Researcher: The binder covers a patch of strands, loops and helix on a LysR family transcriptional regulator from Alteromonadales.

The target: MKLPNLKHLYYLTVLHKEQHFLRAAEKCNVSQSTLSAAVQNLEDSIGQQLLEREHKNFVFTDFGEALVEKSKLLLSQTHEWIEFAESAGDWKSGTLRIGVIPTIAPFLFEGLIKTIHANLPNINLQLREDTTDNLLGSLGDGELDLLILALPMQTPGCRQLILGHDPFHLIAHKNSAIDLKVAPSVDSLPKDSIFLLQKEHCLTDHAVSACGLKHKEQVNSLTANSLHTLVSLVNCEMGYTFLPEMALQKNILNATNVVSLPAEDNAFRDIGLAWRNGTTRIQLFRHIGKMVAPLLPQPIDIF

The starting minibinder: GNLDLTEEQQREYLQIVVDTLKDAVDPDGNGRISEEKAALAERNLDRFIRRHGFEKFAPEYRRQLRRFLYR

Computed backbone of the complex, before any changes:
């Protein structure tokens, strides 16, 4: 059986991402002619066109699209092979690339860094904060090894481990007329009074689910891009929002006139890990899970 | 459900929950599970079912977990 050239598979995936030969060549640190020849070599070797070429433009064929996806899987396994070789069989060494979503990262990174530094000194830790979709893409491409994210979430080709819960609390200005000592009734709040993050933040979907906000007139159509913006709106007496408990534990309300109300018993998001199927590093990831769970507001009891 | 999950997606997540709990109570795979850990696993599963509104599928996954816990 004739083996494909892994470099050529890599060039194909970068060309697909960039949709431009020159940009792809620059990202691969090769000439445009080298990249073009590599793609032609793949086509000749396979006996199928991967691109439809028109003078200065190209599009991927349906077969080319499918082969790009298969190439990403092979490259992901190649990264796992390299990581295994570099660790020399020591699962507590090597580089660990963790992605964390923005509604977790600011409240978790300090604890995570300290714990890994103390317990896994031979790990070269790299952290990235990005939205869920970008993190999932980077996990699939092999640029990240492990994600910390909110669940449920669809993660094709990945395995998940649930670590605990993070309750939602309504926050309100201290001058609000509502009872600040009990969990709120959403139906009793004014129309357009509840602000949420933009939908690209999965926190919004989880808050809507957990706090019964679907189709409620109380939800304002105006959205924000950060939890601090939501706090500012409440501090200006514009209305209310829901915050995760981990943000409150990290004092996001300090120096404001905003207070949190008690959480409802079942109003929480799940927090967990995700990684690629077939990883050789499951032992490390489970160990990370045992270290991260105690940093959450409500770890699963049996950890 | 609460996140507009399809029935297939709800079952997939319930399986992830059950697998998480199985792994947590028996990390070595030796089948020796204390009564305390078994009770905690059942309580955790019930909390997930209540949180996400998975009652329609709950009996199937409760049976799967109990069969594992009390072999």
């Amino acid at each position: 059986m004739k083996l494909p050239n892994l470099k050529h598979l890599y060039y194909l995936t970068v060309l697909h991402k960039e949709q431009h030969f020159l940009r792809a060549a620059e990202k691969c640190n090769v000439s445009q002619s080298t990249l073009s020849a590599a793609v032609q070599n793949l086509e000749d070797s396979i006996g199928q066109q991967l691109l439809e070429r028109e003078h200065k433009n190209f599009v991927f064929t349906d077969f080319g699209e499918a082969l790009v996806e298969k190439s990403k899987l092979l490259l992901s396994q190649t990264h796992e092979w390299i990581e295994f070789a570099e660790s020399a069989g020591d699962w507590k060494s090597g580089t660990l690339r963790i992605g964390v979503i923005p509604t977790i990262a600011p409240f978790l990174f300090e604890g995570l860094i300290k714990t890994i530094h103390a317990n896994l000194p031979n790990i070269n830790l790299q952290l990235r904060e990005d939205t869920t979709d970008n993190l999932l893409g980077s996990l699939g491409d092999g640029e990240l090894d492990l994600l910390i994210l909110a669940l449920p979430m669809q993660t094709p080709g990945c395995r998940q481990l649930i670590l605990g819960h993070d309750p939602f609390h309504l926050i309100a200005h201290k001058n609000s007329a509502i009872d600040l000592k009990v969990a709120p009734s959403v139906d009793s709040l004014p129309k357009d009074s509840i602000f949420l993050l933009q939908k690209e933040h999965c926190l919004t979907d989880h808050a809507v689910s957990a706090c019964g906000l679907k189709h409620k007139e109380q939800v304002n159509s105006l959205t924000a891009n950060s939890l601090h913006t939501l706090v500012s709106l409440v501090n200006c007496e514009m209305g209310y929002t829901f915050l995760p408990e981990m943000a409150l534990q990290k004092n996001i309300l300090n120096a404001t006139n905003v207070v949190s109300l008690p959480a409802e018993d079942n109003a929480f998001r799940d927090i967990g890990l995700a990684w690629r199927n077939g990883t050789t590093r499951i032992q490390l990831f489970r160990h990370i899970g045992k270290m991260v769970a105690p940093l959450l507001p409500q770890p699963i009891d049996i950890f | 459900g609460n996140l507009d999950l399809t029935e297939e997606q709800q079952r997939e997540y319930l399986q992830i929950v059950v697998d998480t709990l199985k792994d947590a109570v028996d990390p070595d795979g030796n089948g020796r599970i204390s009564e305390e850990k078994a009770a905690l696993a059942e309580r955790n599963l019930d909390r997930f079912i209540r949180r996400h509104g998975f009652e329609k599928f709950a009996p199937e996954y409760r049976r799967q977990l109990r069969r594992f816990l009390y072999r």

Modeller: Every structure and binding effect here is computed, with none measured. Each mutant is built on the running best and compared with it. Edits are always in the 71-residue binder, so higher residue numbers belong to the target.

Researcher: What does Asp23 to Lys do, in helix 1?

Modeller: It brings a large predicted loss. Asp23 forms a salt bridge with target Arg286, and the mutant cannot be placed reliably. Repulsion between lysine and that arginine is a plausible cause.

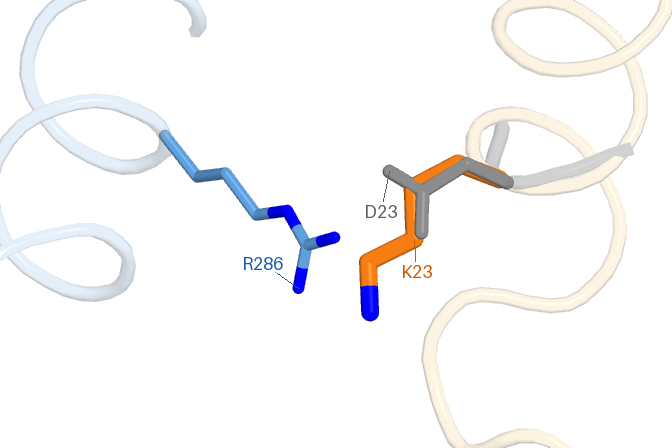
Asp23 to Lys overlaid on the earlier pose near Arg286, with the old side chain gray, the new orange and the target blue. In every panel, a dashed line is a polar contact in that particular model; the text counts only contacts that most of the models share.

Researcher: And Arg51 to Ile, in helix 2?

Modeller: That is predicted to be neutral. Arginine hydrogen-bonds to target Ser209 and the Phe268 backbone, and rests against Ala210 and Phe268. Isoleucine keeps only the Phe268 packing, where its hydrophobic bulk may compensate.

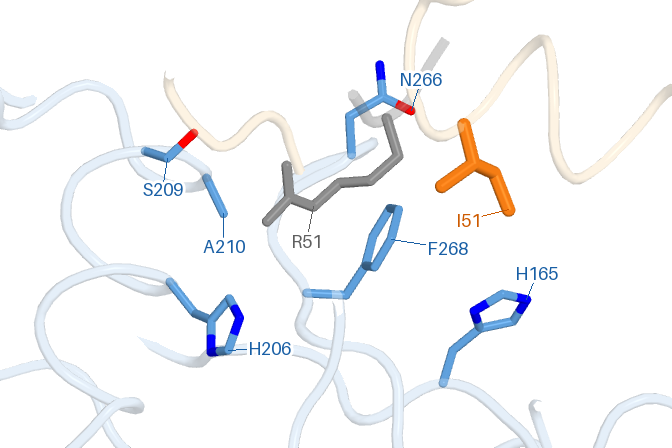
Arg51 to Ile beside target Ser209, Ala210 and Phe268.

Researcher: Asn44 to Lys, in the same helix?

Modeller: This mutant is a far poorer predicted binder. Asn44 only grazes target Ile300, Asp301 and Ile302, and with lysine no trustworthy pose emerges. A long, charged side chain may fit badly beside those isoleucines.

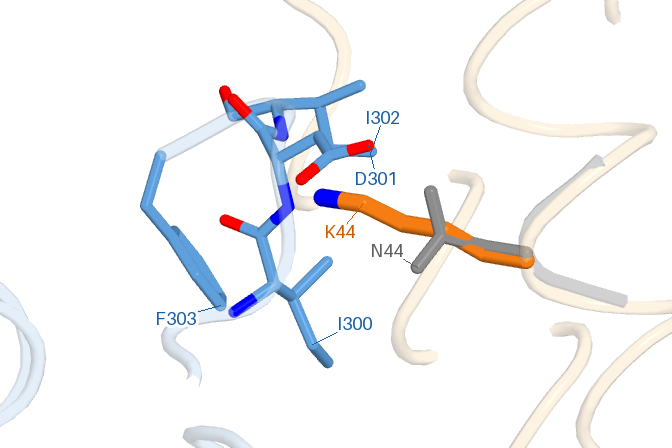
Asn44 to Lys overlaid on the earlier pose, near target Ile300 through Phe303.

Researcher: What about Arg51 to Thr?

Modeller: The predicted effect is negative. Like isoleucine, threonine touches Phe268 and gives up arginine's hydrogen bonds, but it may offer too little nonpolar surface in exchange.

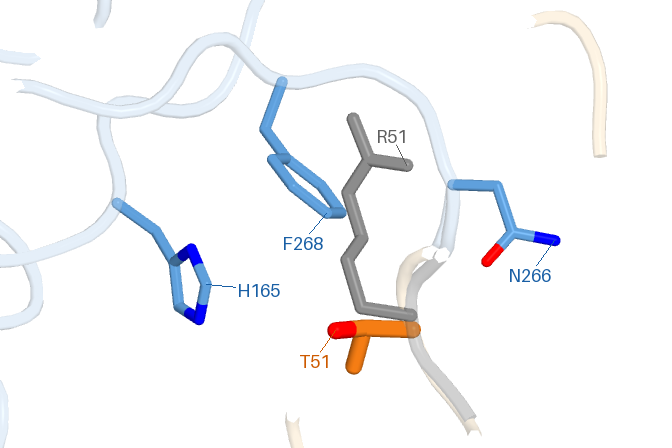
Arg51 to Thr near target His165 and Phe268, with the old binder overlaid on the new pose.

Researcher: Arg47 to Ala, a helical turn away?

Modeller: There is essentially no predicted change. Alanine abandons the Phe268 contact and a hydrogen bond to target Gln298. Binder Arg51 now bonds to Gln298 instead of Ser209, perhaps covering the gap.

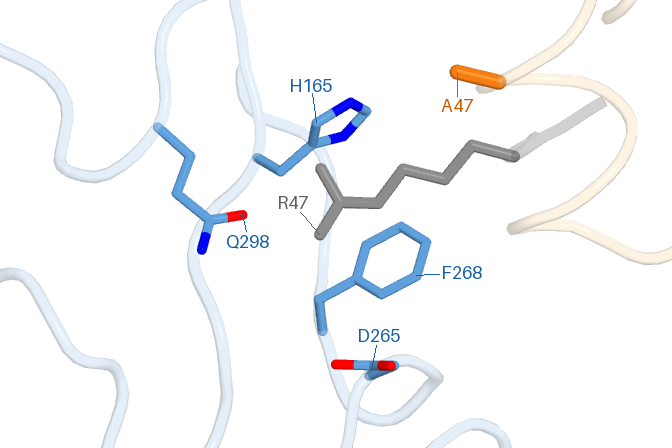
Arg47 to Ala beside target Phe268 and Gln298.

Researcher: How does Gln9 to Glu fare, in helix 1?

Modeller: It gives a predicted gain and replaces the starting design as the running best. Both side chains lie against target Gln154, so the contacts don't explain the difference.

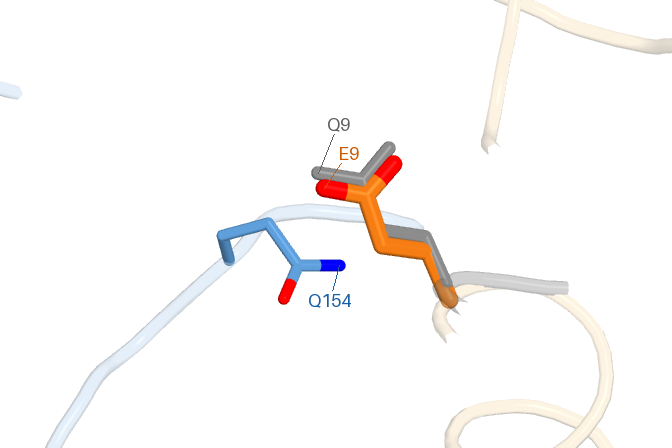
Gln9 to Glu beside target Gln154.

Researcher: With Glu9 in place, Asn44 to Ile?

Modeller: The predicted effect is neutral, so it isn't kept. In the running best, Asn44 hydrogen-bonds to Asp301. Isoleucine trades that for hydrophobic contact with Ile300 and Ile302, apparently an even exchange.

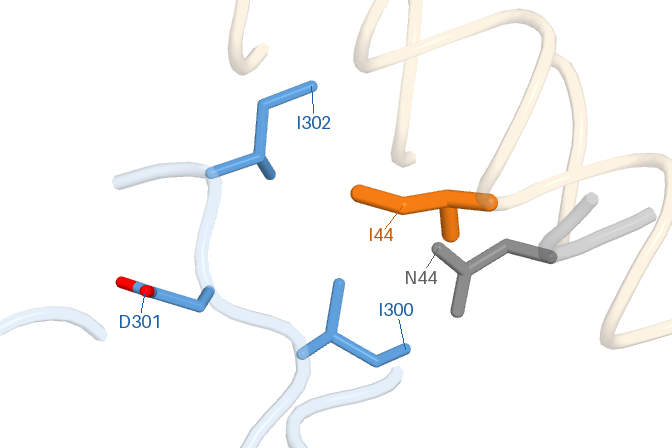
Asn44 to Ile among target Ile300, Asp301 and Ile302.

Researcher: And Arg51 to Ser?

Modeller: It is computed to be strongly unfavorable. Serine still meets Phe268 but loses arginine's other contacts. The decline from isoleucine through threonine to serine suggests that nonpolar bulk matters once the hydrogen bonds are gone.

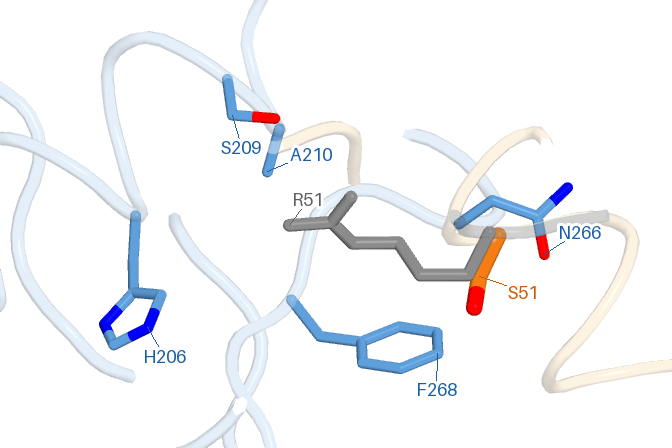
Arg51 to Ser near target Ser209, Ala210 and Phe268.

Researcher: Asn2 to Glu, in the binder's opening loop?

Modeller: That is predicted to be deleterious. Asn2 merely brushes Ser209, whereas glutamate forms a salt bridge with target Lys214. Binder Leu3 loses its Ser209 contact, though, so the new pairing may come at the loop's expense.

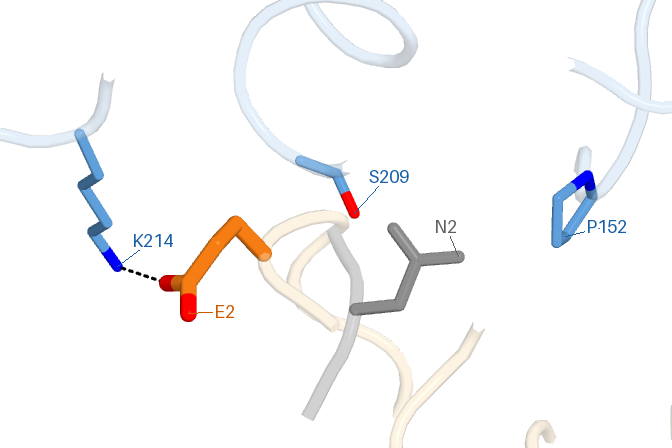
Asn2 to Glu near target Ser209 and Lys214.

Researcher: What happens with Phe48 to Tyr, in helix 2?

Modeller: A large predicted loss follows. Phenylalanine nestles among target Ile162, His165, Asp270 and Ile300, and tyrosine loses Ile300. The site probably accommodates the added hydroxyl poorly, since burying a polar group is costly.

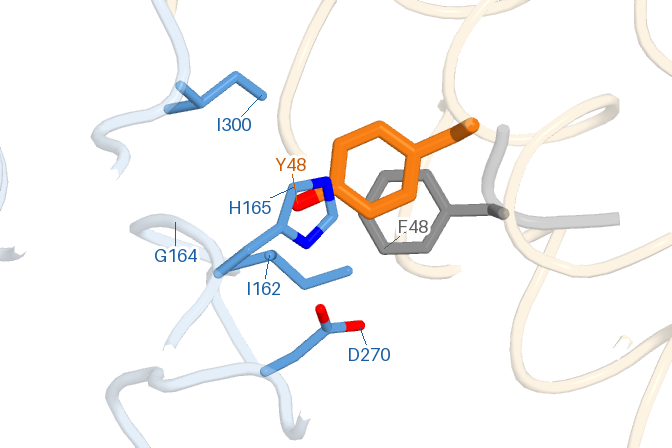
Phe48 to Tyr among target Ile162, His165, Asp270 and Ile300.

Researcher: Arg47 to Tyr together with Arg51 to Tyr?

Modeller: The pair makes a poorer predicted binder. Tyr47 lies against His165 and Phe268, and Tyr51 bonds to the backbone of Asn266 and Phe268. The arginines' hydrogen bonds to Gln298 and Ser209 disappear, but neither edit can be blamed alone.

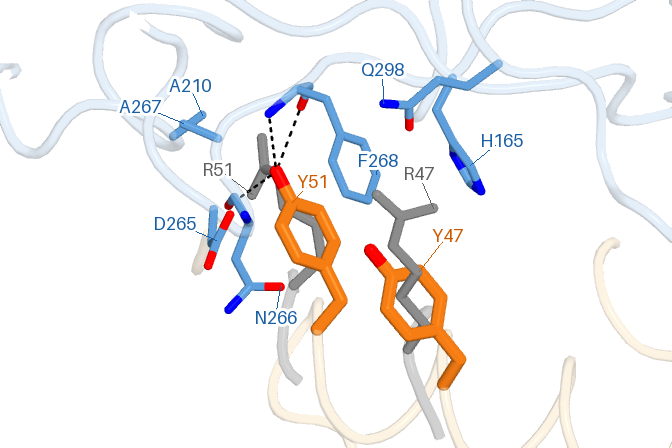
Arg47 to Tyr and Arg51 to Tyr near target His165, Asn266, Phe268 and Gln298.

Researcher: Thr20 to Gln, in helix 1?

Modeller: This is a far better predicted binder, and the new running best. Both residues contact target Leu161 and Ile162 and hydrogen-bond to the Ile162 backbone. The pose shifts, however: binder Asp23 gains a salt bridge with target Arg159, while binder Leu3 loses contacts. Glutamine's reach may let the binder settle differently while still holding that strand.

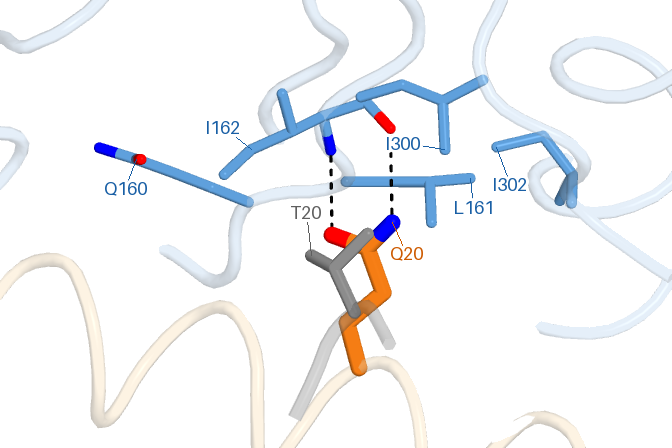
Thr20 to Gln beside target Leu161 and Ile162.

Researcher: Tyr13 to Ile, along that helix?

Modeller: The predicted effect is strongly negative. Tyrosine covers target Leu151, Pro152 and Ile162 and hydrogen-bonds to Asp270. The mutant's placement is uncertain, but isoleucine lacks both ring and hydroxyl, so an anchor is probably lost.

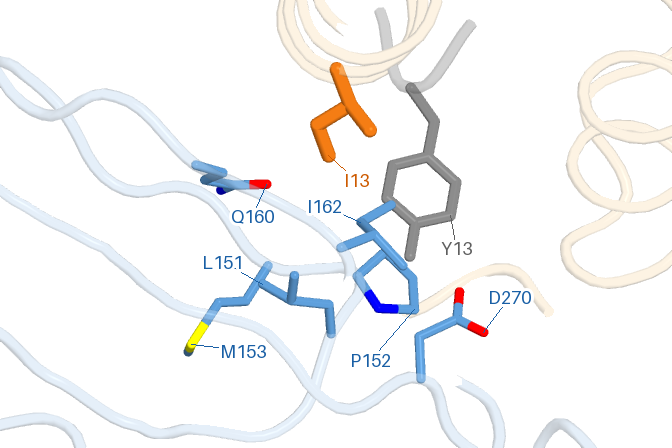
Tyr13 to Ile among target Leu151, Pro152, Ile162 and Asp270.

Researcher: Asp4 to Val in the loop, plus Ile16 to Gln in helix 1?

Modeller: Together they are computed to be unfavorable. Val4 keeps the Ser209 contact and adds a hydrogen bond through its own backbone, while Gln16 touches target Gln160 as isoleucine does. These contacts neither explain the loss nor single out an edit.

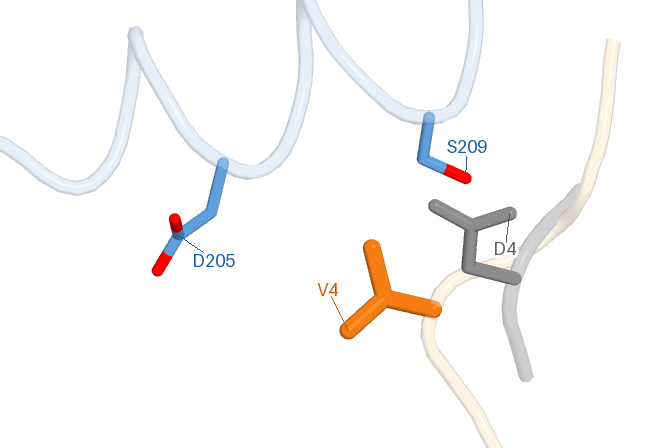
Asp4 to Val near target Asp205 and Ser209, with the old binder overlaid on the new pose.

Researcher: And Asp4 to Gly alone?

Modeller: It is predicted to be neutral, and Asp4 stays. Glycine hardly reaches Ser209, while binder Leu3 picks up Phe268. The aspartate side chain seems dispensable in this pose.

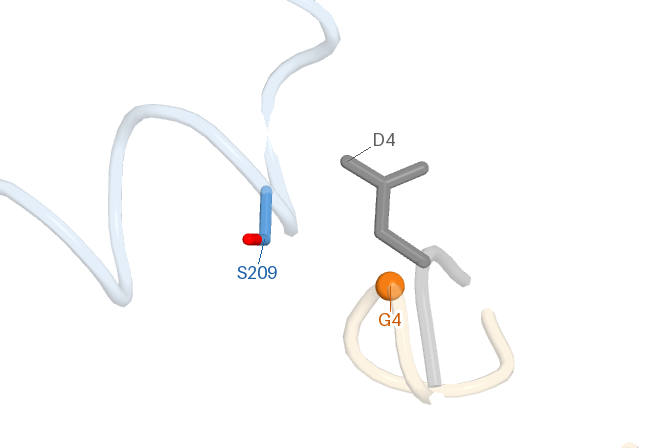
Asp4 to Gly beside target Ser209.

Researcher: What about Gln20 to Ser?

Modeller: That is predicted to be highly deleterious. Serine keeps the Ile162 contact and backbone bond but loses Leu161. The pose shifts, and Asp23's bridge to Arg159 breaks. Side-chain length again seems to matter beyond the hydrogen bond itself.

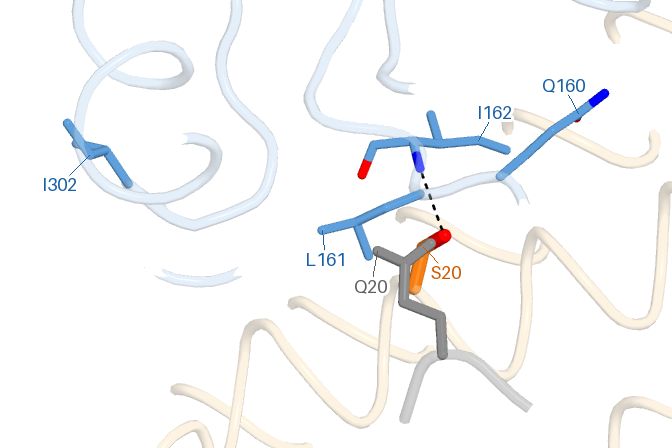
Gln20 to Ser beside target Leu161 and Ile162.

Researcher: Val17 to Met in helix 1, with Asn44 to Val in helix 2?

Modeller: They yield a predicted gain, and both are kept. Val17 scarcely reaches Ile162, whereas methionine lies against Ile162 and Ile300. Val44 gives up a hydrogen bond to the Asp301 backbone and only skims the target, while binder Lys37 gains contact with Phe303 and binder Leu40 with Asp301. Fuller hydrophobic packing may help, but neither edit is tested alone.

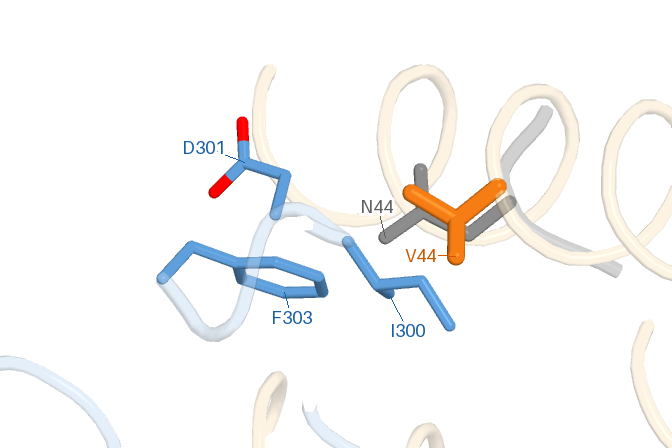
Asn44 to Val near target Ile300, Asp301 and Phe303.

Researcher: Which design is best overall?

Modeller: That last mutant, a far better predicted binder than the start. It carries Gln9 to Glu, Val17 to Met, Thr20 to Gln and Asn44 to Val.

Its sequence: GNLDLTEEEQREYLQIMVDQLKDAVDPDGNGRISEEKAALAERVLDRFIRRHGFEKFAPEYRRQLRRFLYR

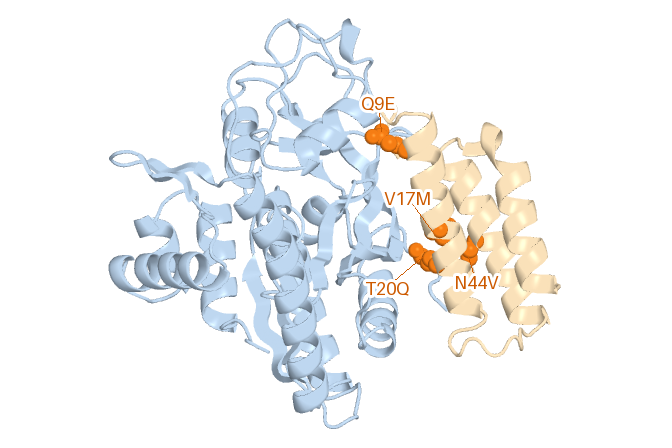
The final complex, with the target pale blue, the binder pale orange and side chains that differ from the start as orange spheres.

Researcher: So what does this target want from a binder?

Modeller: The predictions favor aromatic anchors around target Ile162: binder Tyr13, with its hydrogen bond to Asp270, and Phe48, without a hydroxyl. At position 20 they favor glutamine, a long polar side chain that bonds to the strand's backbone. Position 51 does best with arginine or isoleucine against target Phe268. Glu9 is favored for unclear reasons, and Met17 with Val44 as a pair, while the side chains of Asp4 and Arg47 appear expendable.

They disfavor lysine at 23 or 44, serine at 20, small polar residues at 51, paired tyrosines at 47 and 51, and Val4 with Gln16. Glu2 is also one to avoid, and shows that an added salt bridge need not bring a predicted gain.